# Designing a Minibinder for a DUF1811 Protein

The target was a DUF1811 domain-containing protein from Bacillales; the sequence used may represent only one domain of it. The binding site spanned helices, strands and their connecting loops, mixing aromatic surface with charged side chains.

Target sequence: MRYSDMNEIELVKETERLRREAKRKVNEGKFHEVNVLEQKYYFAKSYLMNPEDIEPGTVYHVHGEAGIFKVNFVRGVMAWGYVNNQHPEVAFPIGRLYRPDWSDKGDCNE

Starting minibinder, 85 residues: SENLEGLSPEEISKVVVKALREVLESGYSLKTEEGRQKLVEKFVDIFRKSGQPYIPVEELAKIFEEEGLSKDDLVDIIPNVYENL

The two are predicted to dock like this:
Amino acid sequence: MRYSDMNEIELVKETERLRREAKRKVNEGKFHEVNVLEQKYYFAKSYLMNPEDIEPGTVYHVHGEAGIFKVNFVRGVMAWGYVNNQHPEVAFPIGRLYRPDWSDKGDCNE
Amino acid sequence: SENLEGLSPEEISKVVVKALREVLESGYSLKTEEGRQKLVEKFVDIFRKSGQPYIPVEELAKIFEEEGLSKDDLVDIIPNVYENL
Repeated sequence: MRYSDMNEIELVKETERLRREAKRKVNEGKFHEVNVLEQKYYFAKSYLMNPEDIEPGTVYHVHGEAGIFKVNFVRGVMAWGYVNNQHPEVAFPIGRLYRPDWSDKGDCNE
Repeated sequence: SENLEGLSPEEISKVVVKALREVLESGYSLKTEEGRQKLVEKFVDIFRKSGQPYIPVEELAKIFEEEGLSKDDLVDIIPNVYENL
């Protein structure tokens, strides 16, 4: 079943499954598999979000990446833009984006 | 060849571009569902082996344009790569 065909309950269960699998791979020392599972987790999470909440022209942080990401456009659940105002244009699932809370000491990293 | 761990984004980019060219050299057309699915399969394989789904959009878009397609056609394919990871 494609993620676009899943309802909220199914998507939540899938994100939980992916987190459990990633934890298992950490315990097995398979870290590149962890990275792949995390990418799929953020992609599934994107279907639990409203793409309209991502504002073109706005900067975001990306989980697991250094730098800032300025969104050029959103198409489906993918945001396209530039990291640190540099080419090439790249894409991330919107679920991988977050807005650091400059005023609230927000945290991508607790 | 089966292990792409530790590659830089530049090295992964070259592997990804090469994979697109190999799909075309094998006689697939990106204008068909079959050709697009073949490309998705190649990208999924690279990303599973590298652990880093890096998409060199500008280089790939140039090849799409050479084949009579657009950047939008490339953009529309990318979610299918993630779906199949």

Every structure and binding effect described here came from a computer model's assessment of the interface, and none was measured. Each trial mutated the best binder so far, called the parent.

## Trial 1: Position 71

Changing lysine 71 to proline was predicted to leave binding about the same, so the starting design remained the parent. Lys71, in the binder's fourth helix, had formed a salt bridge with target Glu89, whereas proline made no lasting contact. That charge pair appeared dispensable.

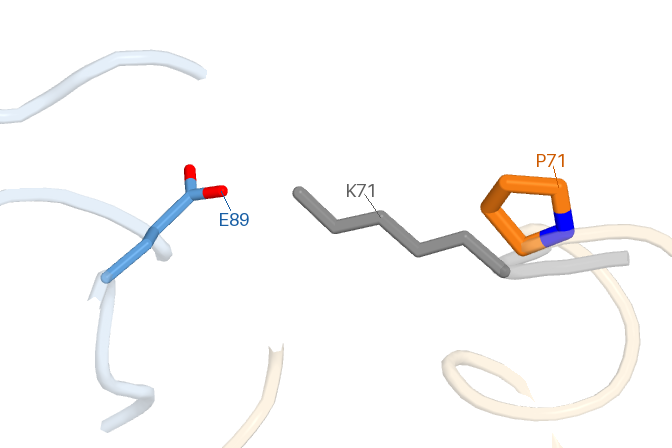
Lysine 71 to proline beside target Glu89, with the old side chain gray, the new one orange and the target's residues blue. Each close-up shows one of several predicted models, with close polar atoms joined by dashes; some don't hold up in repeat predictions, and the text doesn't count them.

## Trial 2: Positions 72 and 83

Aspartate 72 to methionine, with glutamate 83 to tyrosine, came out level in the prediction and was not kept. In helix 4, Met72 gave up a salt bridge to target Arg75 but lay against Arg75 and Phe73. Tyr83 preserved the glutamate's contacts and added hydrogen bonds to target Tyr47 and the Ser4 backbone. Gains and losses may have cancelled.

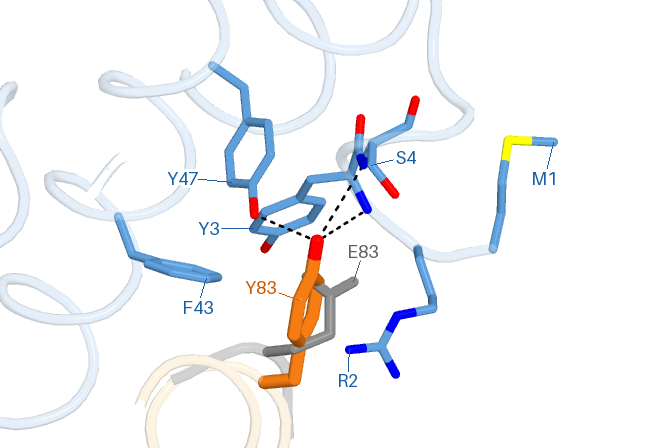
Glutamate 83 to tyrosine among target Arg2, Tyr3, Ser4, Phe43 and Tyr47.

## Trial 3: Position 58

The calculation was indifferent to glutamate 58 to histidine, and the parent stood. Glu58, in helix 3, had hydrogen-bonded to target His87, while histidine found no stable partner. In this parent, the bond seemed to contribute little.

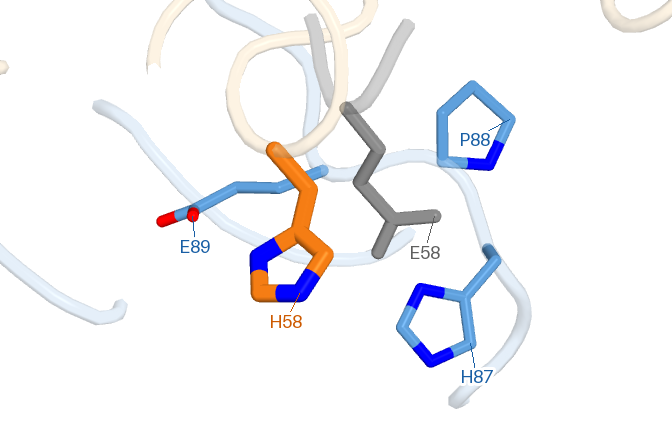
Glutamate 58 to histidine near target His87, Pro88 and Glu89.

## Trial 4: Positions 5 and 82

Glutamate 5 to lysine and tyrosine 82 to histidine together left predicted binding essentially unchanged and were set aside. Despite the charge reversal, loop residue 5 still touched and hydrogen-bonded to target His32. In helix 4, His82 rested against target Phe43, Met78 and Pro93 as tyrosine had, suggesting that a smaller ring could serve.

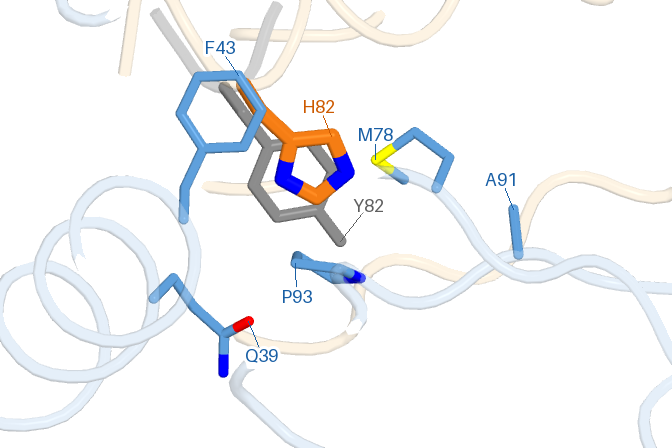
Tyrosine 82 to histidine with target Phe43, Met78 and Pro93.

## Trial 5: Positions 76 and 80

Aspartate 76 to glutamate, plus asparagine 80 to isoleucine, was predicted to bind about as well as the parent, which stayed. These helix 4 positions lost a salt bridge to target Arg75 and a hydrogen bond to target Arg2, respectively. Neither replacement engaged the target consistently, so the original links were probably minor.

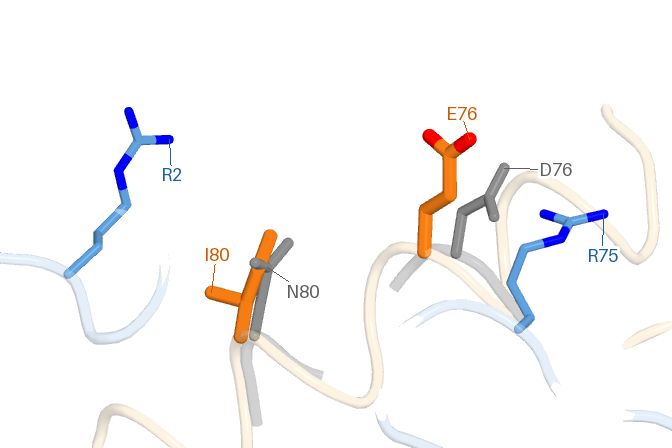
Aspartate 76 to glutamate and asparagine 80 to isoleucine, with target Arg2 and Arg75.

## Trial 6: Position 76

Aspartate 76 to asparagine made no appreciable difference to predicted binding and was dropped. The amide kept the shape but removed the charge, and the salt bridge to target Arg75 vanished. This lone mutation supported the inference that the bridge was expendable.

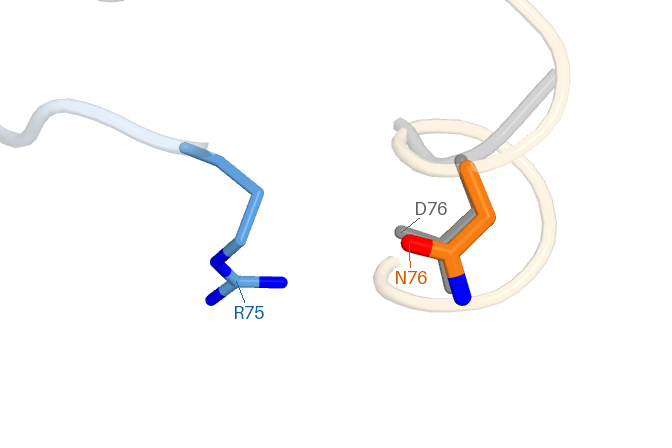
Aspartate 76 to asparagine beside target Arg75.

## Trial 7: Position 80

Asparagine 80 to glutamate was predicted to strengthen binding, and this design became the parent. The hydrogen bond to target Arg2 became a salt bridge, plausibly because a longer, negative side chain suited the positive guanidinium group. Nearby, binder Glu83 gained hydrogen bonds to target Ser4 while losing its backbone bond to target Lys40.

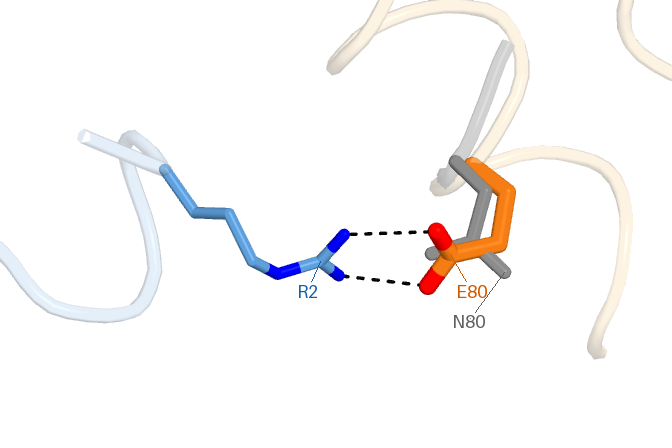
Asparagine 80 to glutamate beside target Arg2.

## Trial 8: Positions 54 and 82

Tyrosine 54 to glycine, with tyrosine 82 to phenylalanine, finished even with the parent in the prediction and was not retained. Loop residue Tyr54 had leaned on target Val90; glycine only grazed Val90 and Pro88. Phe82 kept the contacts with target Phe43, Met78 and Pro93 without a hydroxyl. Binder Gly51 and Gln52 picked up contacts with target Gln39 and Phe92, respectively, perhaps offsetting the lost ring.

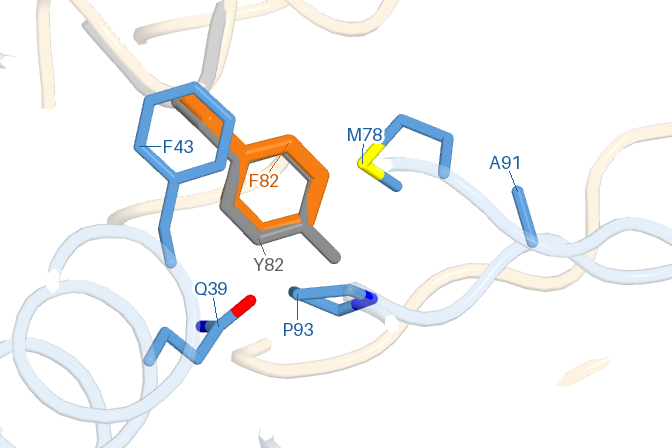
Tyrosine 82 to phenylalanine with target Phe43, Met78 and Pro93.

## Trial 9: Positions 52 and 54

Glutamine 52 to arginine, combined with tyrosine 54 to glycine, was predicted to boost binding, and both mutations were carried forward. Gln52 had only brushed target Asn35 and Glu65, but arginine formed a salt bridge with Glu65. Gly54 again gave up the packing against target Val90.

Binder Ile55 now made a backbone-to-backbone hydrogen bond with target Ala91, while binder Pro9 met target Pro88 and binder Lys71 met target Trp80. Glycine's flexibility may have let the loop settle against the target strand as arginine supplied a complementary charge, but neither mutation was tested alone.

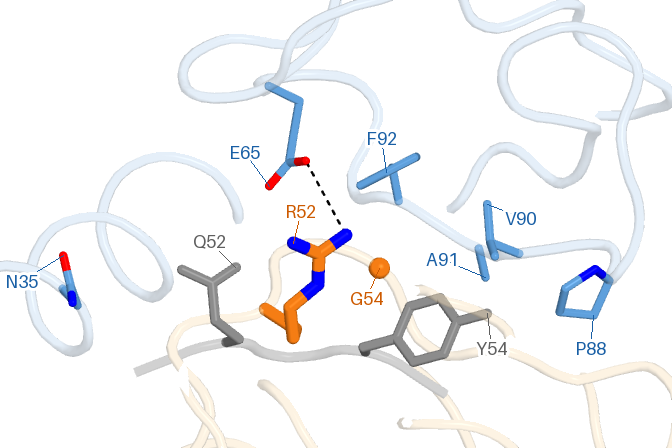
Glutamine 52 to arginine and tyrosine 54 to glycine, with target Glu65, Val90, Ala91 and Phe92.

## Trial 10: Positions 53 and 80

Proline 53 to valine, with glutamate 80 to glutamine, was predicted to weaken binding greatly and was discarded. Loop residue Pro53 had touched target Glu65 and Phe92, its backbone bonding to Arg96; valine lay against target Gln39 instead. Neutral Gln80 lost the salt bridge to target Arg2. The backbone bond from binder Ile55 to target Ala91 also disappeared. Either mutation could have been responsible.

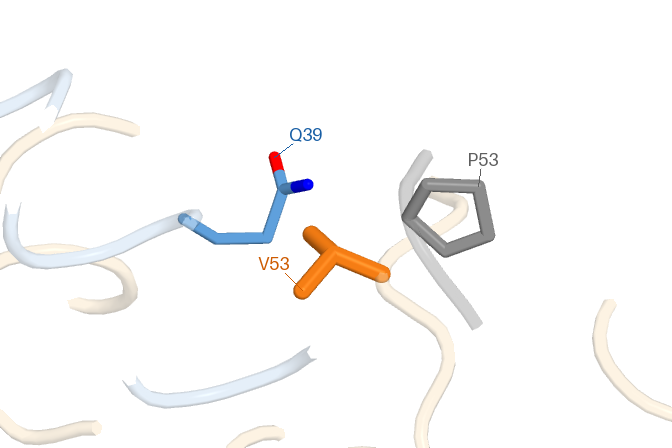
Proline 53 to valine near target Gln39, with the old binder superimposed on the new pose.

## Trial 11: Positions 10 and 48

Glutamate 10 to lysine and arginine 48 to lysine had little joint effect on predicted binding, leaving the parent in place. Position 10, in helix 1, only skimmed target Pro88 with either charge. Arg48, in helix 2, had packed against target Val36 and bonded through its backbone to target His32. Lysine kept just a light touch on Val36, a loss apparently tolerated.

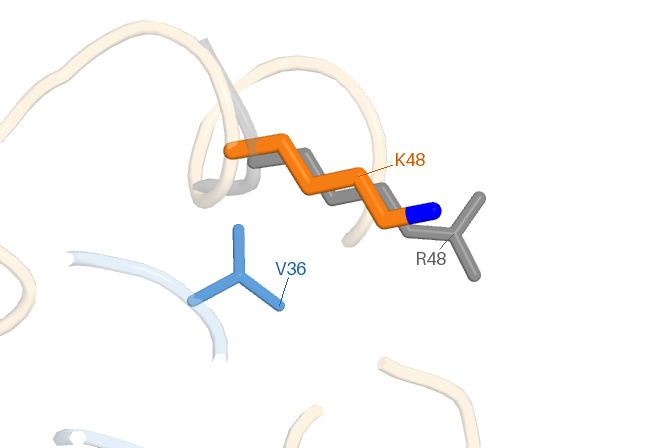
Arginine 48 to lysine beside target Val36.

## Trial 12: Positions 80 and 82

Glutamate 80 to aspartate, paired with tyrosine 82 to phenylalanine, came out far behind in the prediction and was rejected. Asp80 still bridged to target Arg2, and Phe82 kept the tyrosine's packing. Elsewhere, however, binder Ile55 lost its bond to target Ala91 and binder Pro9 left target Pro88. The shorter acid may have shifted the binder to reach Arg2, although the pairing left this unproven.

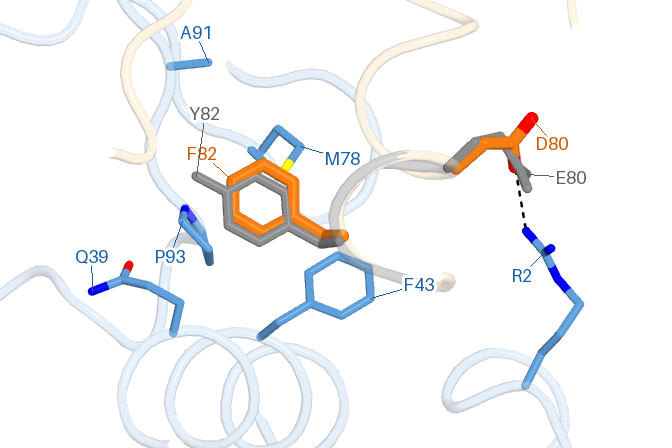
Glutamate 80 to aspartate and tyrosine 82 to phenylalanine, with target Arg2, Phe43, Met78 and Pro93.

## Trial 13: Position 58

Glutamate 58 to valine was strongly disfavored by the calculation and went no further. In this parent, Glu58 hydrogen-bonded to target His87 and the Glu89 backbone, and lay against His87 and Pro88. Valine, short and nonpolar, kept only the Pro88 contact, and binder Ile55 again lost target Ala91. Histidine had been tolerated in trial 3, so either Glu58 had since become more important or valine fitted particularly poorly.

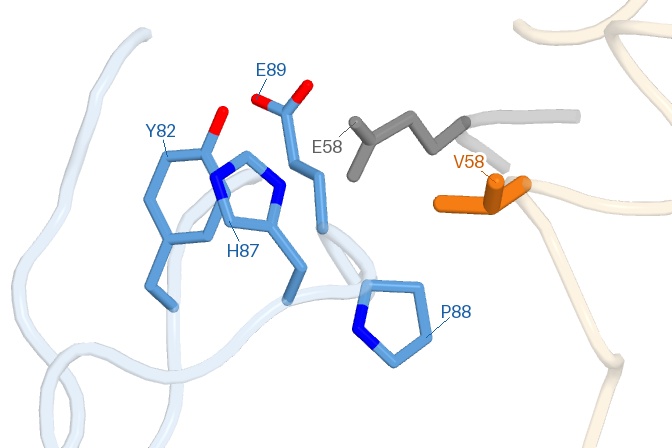
Glutamate 58 to valine near target His87, Pro88 and Glu89.

## Trial 14: Positions 52 and 80

With arginine 52 to asparagine and glutamate 80 to aspartate, the design was predicted to bind worse, so the parent remained. Asn52 traded the salt bridge to target Glu65 for contact with Phe92 and a hydrogen bond to the Ala91 backbone. Asp80 held target Arg2, but binder Ile55 came away from Ala91. The resemblance to trial 12 cast suspicion on aspartate without isolating it.

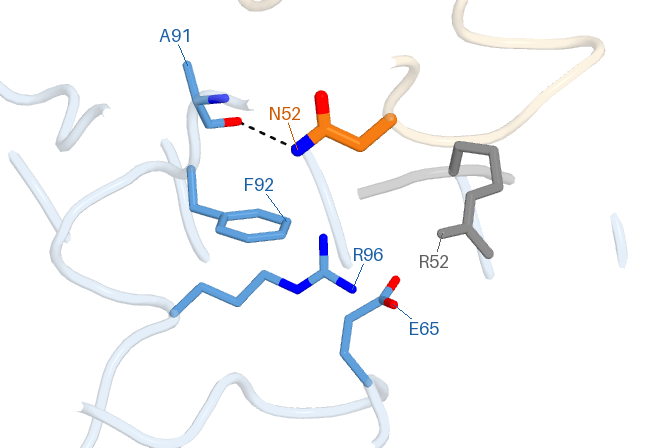
Arginine 52 to asparagine with target Glu65, Ala91 and Phe92.

## Trial 15: Position 9

Proline 9 to arginine was predicted to diminish binding sharply and was not adopted. Pro9, in helix 1, had sat against target Pro88, whereas arginine scarcely reached target Val90. Binder Pro56 also lost Pro88, and binder Ile55 lost target Ala91. A long, charged side chain probably could not replace the compact ring without displacing the binder.

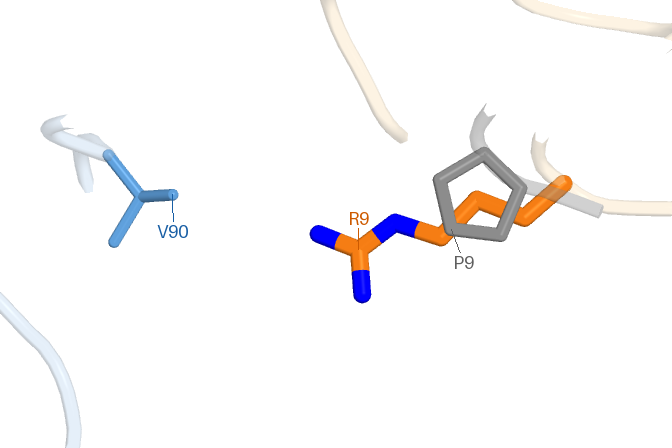
Proline 9 to arginine near target Val90, with the old binder overlaid on the new pose.

## Trial 16: Position 48

Arginine 48 to histidine came out behind in the prediction, and the parent was retained. Histidine still touched target Val36 but lost the backbone bond to target His32. Lysine had lost that bond too without evident cost, so more distant changes were likelier causes: binder Ile55 released target Ala91, and binder Glu58 approached the like-charged target Glu89.

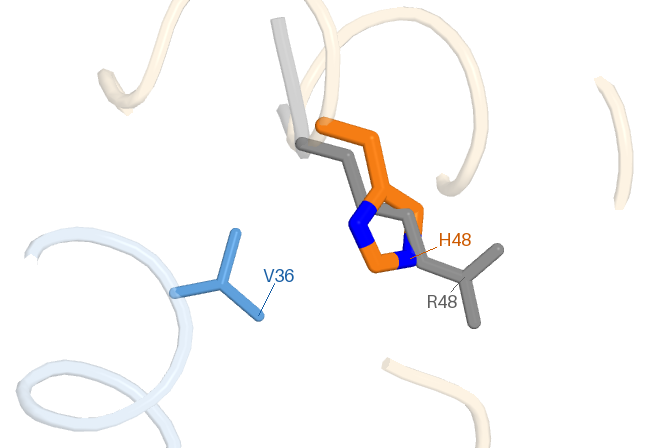
Arginine 48 to histidine beside target Val36.

## Trial 17: Positions 47 and 75

Phenylalanine 47 to methionine, with valine 75 to asparagine, was favored by the calculation and became the new parent. In helix 2, Met47 lost the backbone bond that Phe47 had made to target Gln39. In helix 4, Val75 had packed against target Phe73, Arg75 and Trp80. Asparagine lay against target Arg75, Met78 and Trp80, adding hydrogen bonds to Trp80 and the Arg75 backbone. Binder Glu58 also gained a backbone-to-backbone bond with target Glu89.

A small amide could plausibly satisfy polar groups that valine could only cover, though the gain belonged to the pair of mutations.

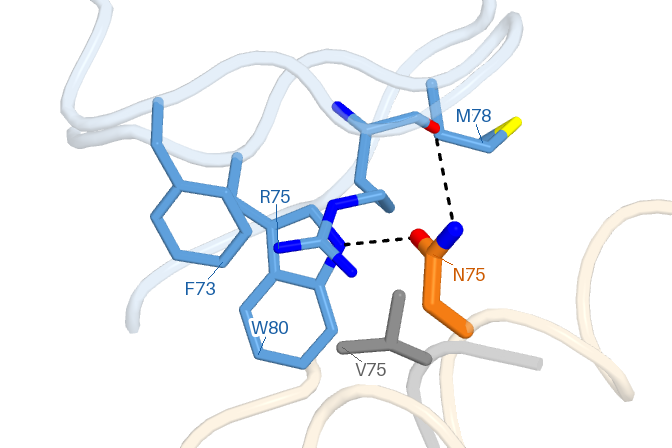
Valine 75 to asparagine among target Phe73, Arg75, Met78 and Trp80.

## Trial 18: Positions 53 and 71

Proline 53 to isoleucine, plus lysine 71 to glutamate, scarcely altered predicted binding and was not kept. Position 53 touched the target only lightly before and after. Glu71 lay against target Trp80 as lysine had, suggesting that this contact depended on the side chain's carbons more than its charge.

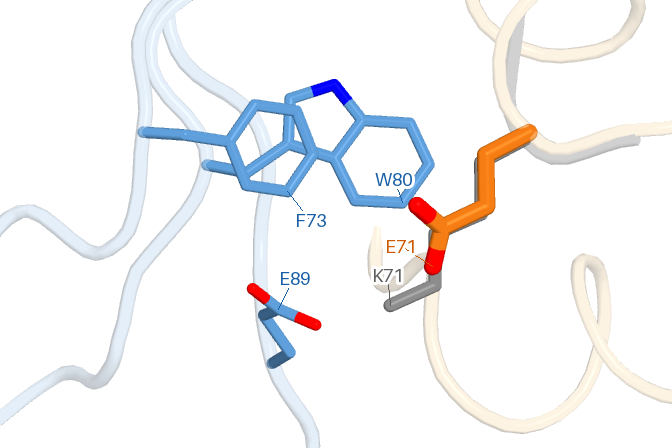
Lysine 71 to glutamate near target Phe73, Trp80 and Glu89.

## Trial 19: Positions 5 and 82

Glutamate 5 to isoleucine, with tyrosine 82 to phenylalanine, was predicted to bind much like the parent, which stayed. Ile5 touched target His32 without the former hydrogen bond. Phe82 kept target Phe43 and Pro93 and added Met78. Binder Arg52 lost its salt bridge to target Glu65 without a net penalty, so that bridge seemed nonessential here.

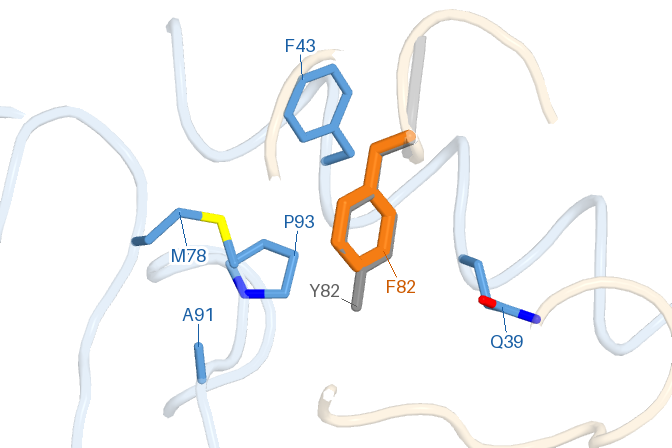
Tyrosine 82 to phenylalanine beside target Phe43, Met78 and Pro93.

## The resulting design

The best design came from trial 17. It carried Met47, Arg52, Gly54, Asn75 and Glu80, and was predicted to bind far better than the start, with a confidently modelled interface.

Final sequence: SENLEGLSPEEISKVVVKALREVLESGYSLKTEEGRQKLVEKFVDIMRKSGRPGIPVEELAKIFEEEGLSKDDLNDIIPEVYENL

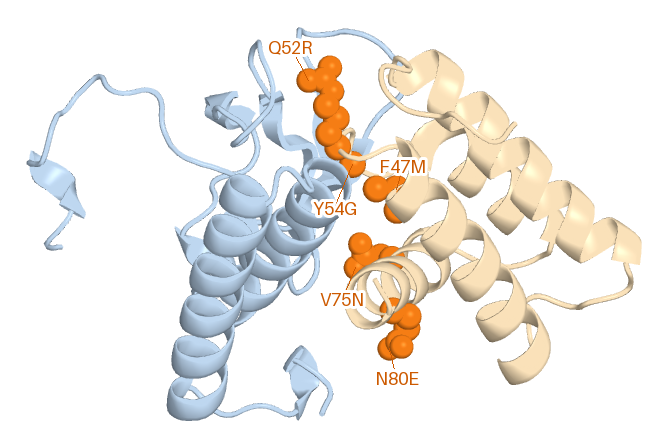
The final complex, with the target pale blue, the binder pale orange and side chains that differ from the start as orange spheres.

## What this target wants from a binder

The predictions favored close contact along target residues 87 to 91. Binder Pro9 supplied a compact ring against target Pro88, Val57 added nonpolar packing, and Glu58 hydrogen-bonded to target His87 and Glu89. The backbone bond from binder Ile55 to target Ala91 disappeared in every design predicted to bind worse. It had arrived with Arg52 and Gly54, a favored pairing of a long cation and a flexible loop residue.

Along helix 4, the predictions favored glutamate at position 80, opposite target Arg2, and a small amide at 75, beside target Trp80, the latter tested only together with Met47. Every ring tried at position 82 packed against target Phe43 and Pro93. Positions 5, 71 and 76 appeared permissive, so a modelled salt bridge or hydrogen bond did not by itself mark an important residue.

The predictions argued against arginine at 9, valine at 58 and histidine at 48. Less certainly, because those mutations came in pairs, they also argued against shortening or neutralizing Glu80.